Researcher: The target is the addiction module toxin RelE from Alphaproteobacteria: MKAQWTIVLTESSIKEINKMGKSENERIQRFLYEKLLGSDDPRIFGKKLTGPLHQFWSYRVGDYRIISKIKDDVLTIIVVRVGHRKDVYEQEITH

The starting nanobody, numbered sequentially along the chain, is: EVQLQASGGGLVQPGGSLRLSCAASGIGIYFLVMSWYRQAPGKQREVVATIRQSGSTSYQDSVEGRFTISRDMAKNTVYLQMNSLKPEDTAVYFCNARLAEYSENQYWGQGTQVTVSS

Modeller: Every structure and every effect of a substitution here is computed, not measured.

Researcher: The first design changes glycine 28 to tyrosine in CDR1 and serine 54 to asparagine in CDR2. What happens?

Modeller: The modelled interaction gets stronger. Gly28 offered only a backbone hydrogen bond to the target's Gln29. Tyr28 keeps it, lies against Glu26, Gln29, Arg30 and Tyr33 on that helix, and hydrogen-bonds to Glu26. Position 54 has no steady contact either way, so the ring is the likelier contributor, though it isn't tested alone. Both substitutions enter the baseline.

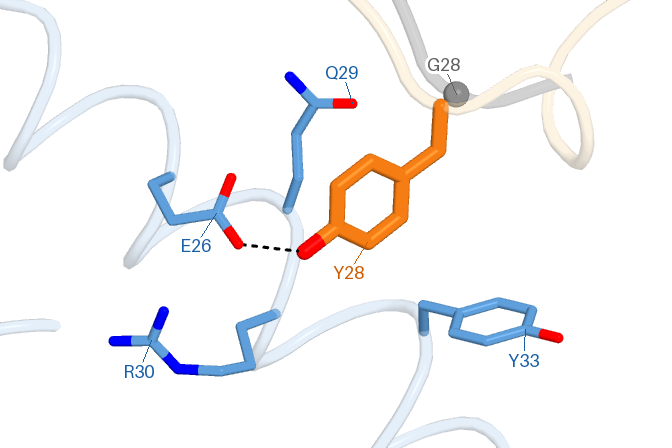
Glycine 28 to tyrosine, with the old residue gray, the new one orange, and the target's Glu26, Gln29, Arg30 and Tyr33 blue. The close-ups each come from a single predicted structure, whose polar contacts are dashed; the text follows the consensus of the predictions, so the two can differ.

Researcher: What about tyrosine 28 to leucine with tyrosine 30 to leucine, both in CDR1?

Modeller: The predicted interaction is about the same, so the baseline stays. Leu28 still touches the target's Gln29 and Tyr33 but loses Glu26 and Arg30. Leu30 keeps the contacts with the target's Tyr33 and Leu37, giving up the packing and backbone hydrogen bond at Ile7.

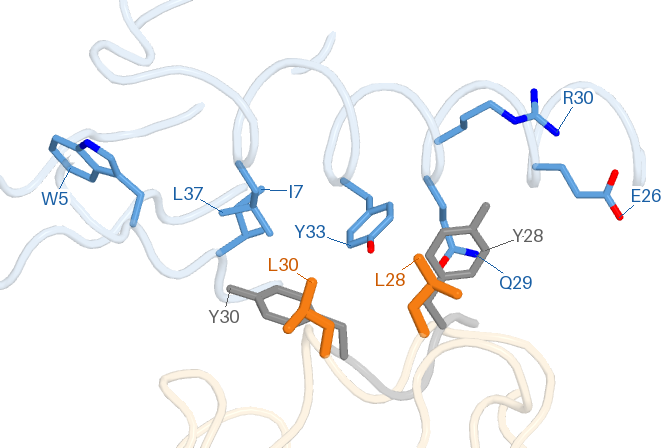
Tyrosine 28 to leucine and tyrosine 30 to leucine, near the target's Ile7, Glu26, Gln29, Arg30, Tyr33 and Leu37.

Researcher: And tyrosine 30 to leucine alone?

Modeller: That is expected to help, and it joins the baseline. Leu30 again trades away the target's Ile7 while holding Tyr33 and Leu37, and the binder's Phe31 gains contact with Tyr33. A compact hydrocarbon side chain may fit this hydrophobic patch better. The comparison also suggests that Leu28 cancelled this gain in the previous design.

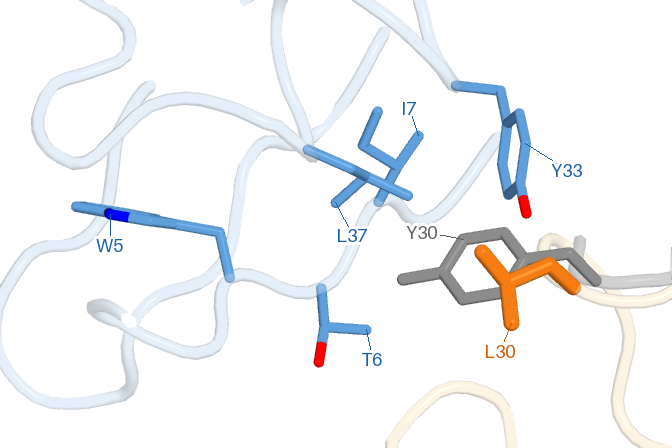
Tyrosine 30 to leucine, beside the target's Ile7, Tyr33 and Leu37.

Researcher: What does isoleucine 27 to tyrosine do in CDR1?

Modeller: It is expected to hurt badly, and is dropped. Ile27 nestles against the target's Leu9 and Ile14, whereas with tyrosine the binder has no reliable placement. The larger, polar-tipped ring may not fit between those hydrophobic residues.

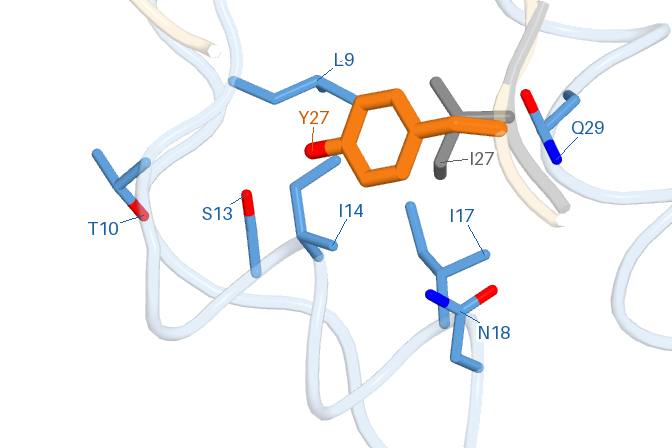
Isoleucine 27 to tyrosine, overlaid on the earlier pose near the target's Leu9, Ile14 and Ile17.

Researcher: How about tyrosine 28 to asparagine, with asparagine 105 to arginine in CDR3?

Modeller: The modelled interaction gets weaker, so neither is kept. Asn28 retains the backbone bond but loses the ring's packing on the target's Gln29, Arg30 and Tyr33. Arg105 touches the target's Glu11 without the hydrogen bond Asn105 made. The binder's Leu30 and framework Met73 also leave Tyr33. Either substitution could be responsible.

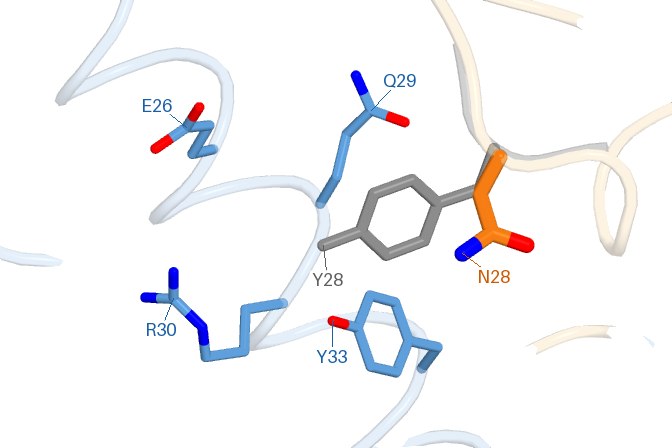
Tyrosine 28 to asparagine, with the target's Glu26, Gln29, Arg30 and Tyr33.

Researcher: Suppose we change tyrosine 28 to arginine and, in CDR3, leucine 99 to glutamate?

Modeller: The predicted interaction becomes much weaker, and the baseline stands. Arg28 keeps only the target's Gln29, losing Arg30 and Tyr33. Leu99 rested on the target's Glu11 and Ile14. Glu99 loses Ile14 and, despite bonding to Glu11's backbone, brings two negative charges together. Repulsion and lost packing may both contribute.

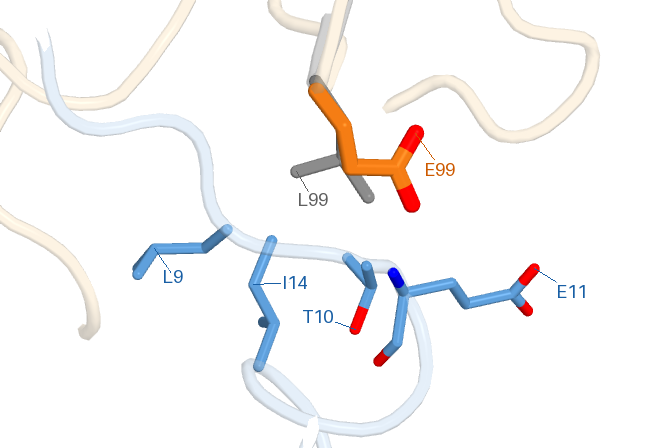
Leucine 99 to glutamate, near the target's Leu9, Thr10, Glu11 and Ile14.

Researcher: And phenylalanine 31 to tyrosine in CDR1, again with leucine 99 to glutamate?

Modeller: This pair is expected to hurt greatly too, and is discarded. No dependable pose emerges. Phe31 sat among the target's Ile7, Leu9, Gln29, Leu32 and Tyr33, a mostly hydrophobic pocket where burying a hydroxyl could be costly. Glu99 is also suspect, so the blame can't be assigned.

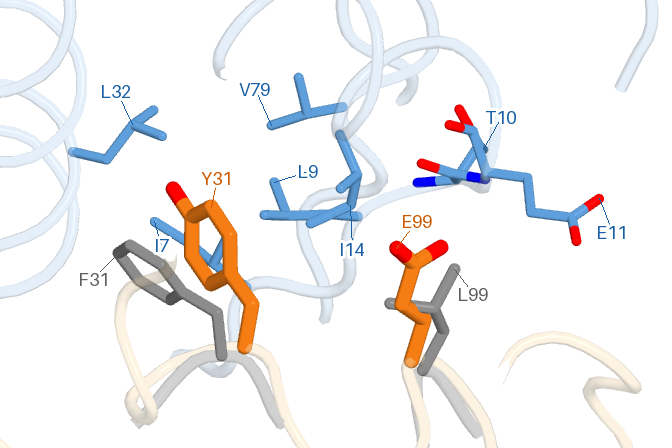
Phenylalanine 31 to tyrosine and leucine 99 to glutamate, overlaid on the earlier pose near the target's Ile7, Leu9, Glu11, Ile14 and Leu32.

Researcher: What about phenylalanine 31 to leucine with leucine 99 to arginine?

Modeller: The modelled interaction weakens and the binder docks differently, so neither goes forward. Leu31 keeps the target's Leu9 and Gln29 and reaches Ile17, but loses Ile7, Leu32 and Tyr33. Arg99 finds no lasting contact, even with the oppositely charged Glu11. Perhaps the full ring helps hold the original orientation, though both positions change.

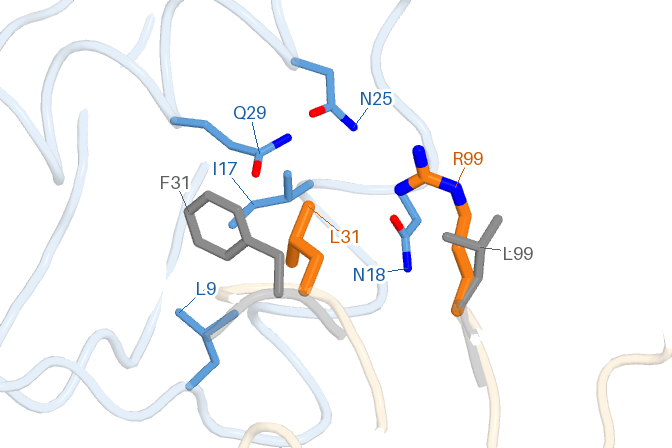
Phenylalanine 31 to leucine and leucine 99 to arginine, with the old binder overlaid on the new pose near the target's Leu9, Ile17 and Gln29.

Researcher: How does tyrosine 28 to phenylalanine fare alone?

Modeller: It is expected to hurt, so Tyr28 stays. The ring covers the same target residues, Gln29, Arg30 and Tyr33, although the binder's Met73 loses Tyr33. Only the hydroxyl is removed. Its bond to the target's Glu26 could matter, but that bond isn't evident in this baseline, so the contacts don't fully explain the result.

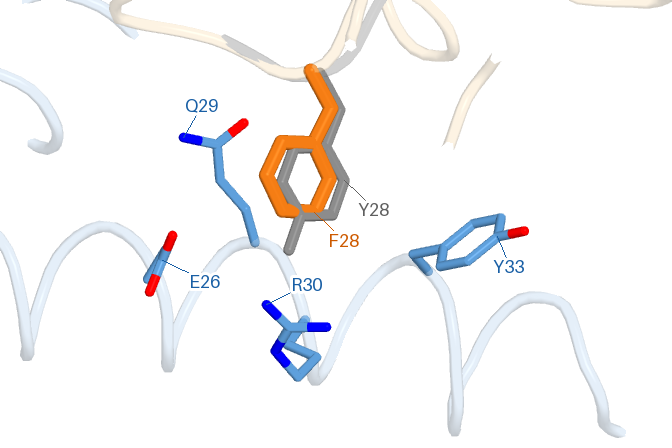
Tyrosine 28 to phenylalanine, beside the target's Glu26, Gln29, Arg30 and Tyr33.

Researcher: And glycine 26 to lysine in CDR1, with tyrosine 28 to serine?

Modeller: A weaker interaction is predicted, leaving the baseline unchanged. Both positions keep their backbone bonds to the target's Gln29, and Lys26 adds contact with Asn18. Ser28, however, no longer covers Gln29, Arg30 or Tyr33. That loss plausibly outweighs the new contact.

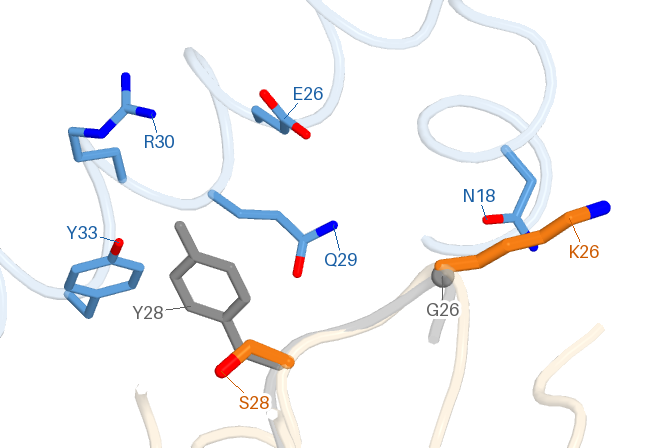
Glycine 26 to lysine and tyrosine 28 to serine, with the target's Asn18, Gln29, Arg30 and Tyr33.

Researcher: What happens with leucine 99 to alanine and asparagine 105 to lysine?

Modeller: The modelled interaction gets much stronger, and both enter the baseline. Ala99 keeps the target's Glu11 but releases Ile14. Lys105 replaces a hydrogen bond to Glu11 with packing, placing a positive side chain by a negative one. Elsewhere, the binder's Tyr28, Gln53 and Asn54 gain the target's Glu26, Val8 and Thr6, respectively. Less bulk may let the binder settle, and charge attraction may help, but neither substitution is isolated.

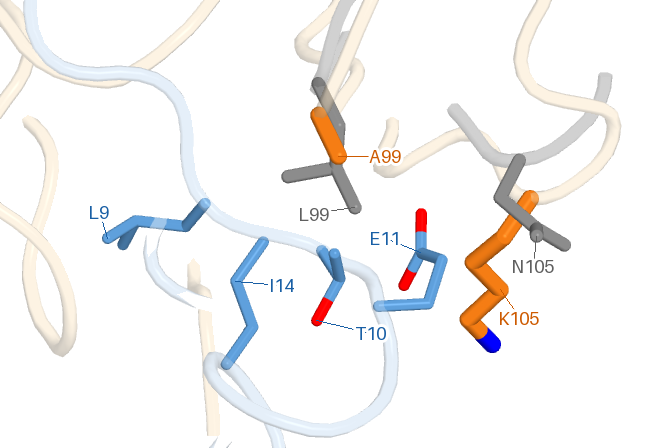
Leucine 99 to alanine and asparagine 105 to lysine, near the target's Thr10, Glu11 and Ile14.

Researcher: How about leucine 30 to lysine with phenylalanine 31 to threonine?

Modeller: Together they are expected to hurt severely, and neither is kept. Lys30 still lies against the target's Tyr33 and Leu37, but brings charge to a hydrophobic patch. Thr31 retains only Leu9 from the pocket the ring filled, and the binder's Tyr28 loses the target's Glu26. The emptied pocket is a likely cause, though lysine may share it.

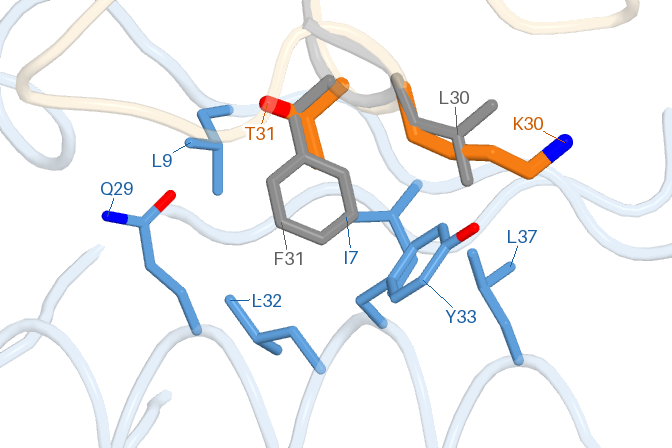
Leucine 30 to lysine and phenylalanine 31 to threonine, with the target's Ile7, Leu9, Leu32, Tyr33 and Leu37.

Researcher: And glycine 26 to glutamine?

Modeller: The modelled interaction hardly changes, so Gly26 remains. Glutamine preserves the backbone bonds to the target's Asn25 and Gln29 and adds a side-chain bond to Asn25. That bond may merely replace one with water.

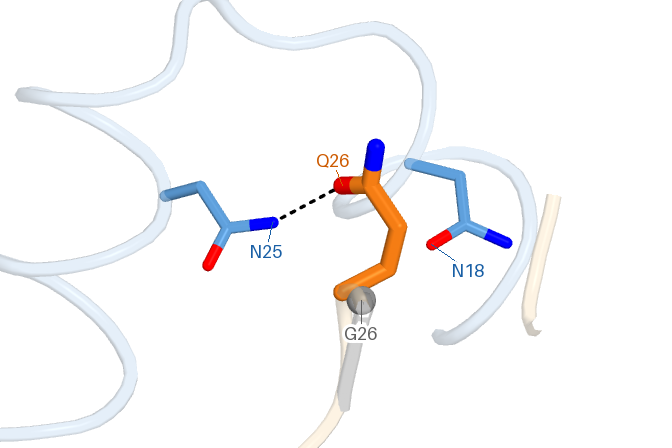
Glycine 26 to glutamine, near the target's Asn18 and Asn25.

Researcher: What about tyrosine 28 to histidine with lysine 105 to arginine?

Modeller: The predicted interaction gets weaker, and the baseline holds. His28 keeps the backbone bond and touches the target's Tyr33, but loses Glu26 and the packing on Gln29. The binder's Leu30 and Met73 also lose Tyr33. Arg105 contacts the target's Glu11 as lysine did, so the smaller ring seems the likelier cause.

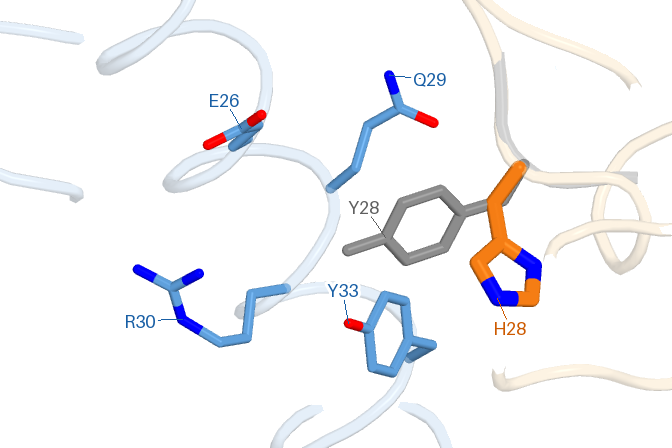
Tyrosine 28 to histidine, beside the target's Glu26, Gln29, Arg30 and Tyr33.

Researcher: Suppose we change leucine 32 to glutamine in CDR1 and alanine 99 to glutamine?

Modeller: That is expected to hurt, so both are dropped. The binder's Leu32 only grazed the target's Ile14, and Gln32 has no steady partner. Gln99 leaves Glu11 and just brushes Leu9. The pose shifts, with the binder's Tyr28 taking over the target's Leu9 and Ile14 from Ile27. Added bulk at 99 could drive this, but so could the change at 32.

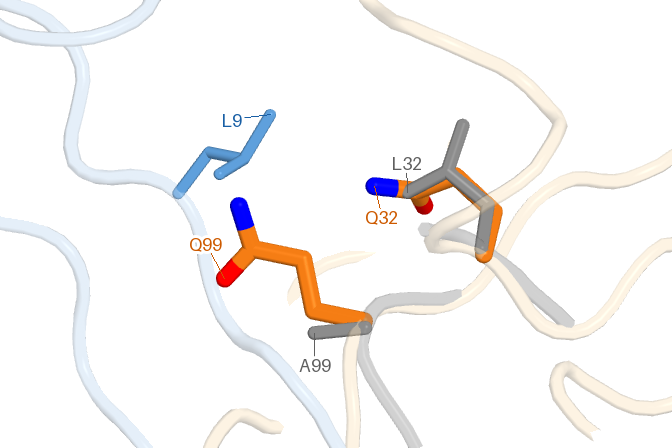
Leucine 32 to glutamine and alanine 99 to glutamine, with the old binder overlaid on the new pose near the target's Leu9.

Researcher: And leucine 30 to isoleucine, with tyrosine 107 to threonine in CDR3?

Modeller: No real change is predicted, and the baseline stays. Ile30 covers the target's Tyr33 and Leu37 as leucine did. Thr107 loses tyrosine's hydrogen bond to the target's Glu11, suggesting that bond is dispensable, unless the two effects cancel.

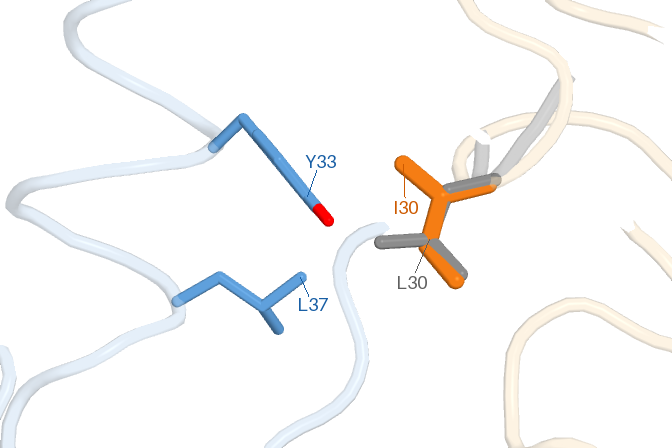
Leucine 30 to isoleucine, against the target's Tyr33 and Leu37.

Researcher: Which design is best overall?

Modeller: The one carrying Tyr28, Leu30, Asn54, Ala99 and Lys105. Its modelled interaction is much stronger than the starting design's, and its interface is confidently predicted. Its sequence is: EVQLQASGGGLVQPGGSLRLSCAASGIYILFLVMSWYRQAPGKQREVVATIRQNGSTSYQDSVEGRFTISRDMAKNTVYLQMNSLKPEDTAVYFCNARAAEYSEKQYWGQGTQVTVSS

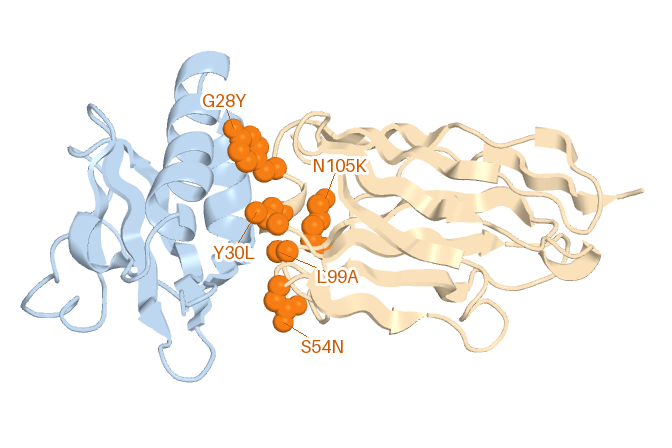
The final complex, with the target pale blue, the binder pale orange and the side chains that differ from the start as orange spheres.

Researcher: What does this target want from a binder?

Modeller: The predictions favor an interface carried by CDR1. Ile27 meets the target's Leu9, Ile14 and Ile17, while Phe31 fills the pocket around Ile7, Leu9, Leu32 and Tyr33. Position 28 does best with tyrosine, whose ring covers the helix and whose hydroxyl can reach the target's Glu26. Position 30 suits leucine, and probably isoleucine, against the target's Tyr33 and Leu37. Position 26 works mainly through its backbone. In CDR3, the favored pairing beside the target's Glu11 is a small residue at 99 with lysine at 105.

They argue against tyrosine at 27 and against replacing Tyr28. Less certainly, because these substitutions come in pairs, they also disfavor smaller or more polar residues at 31 and long polar or charged ones at 99, especially glutamate.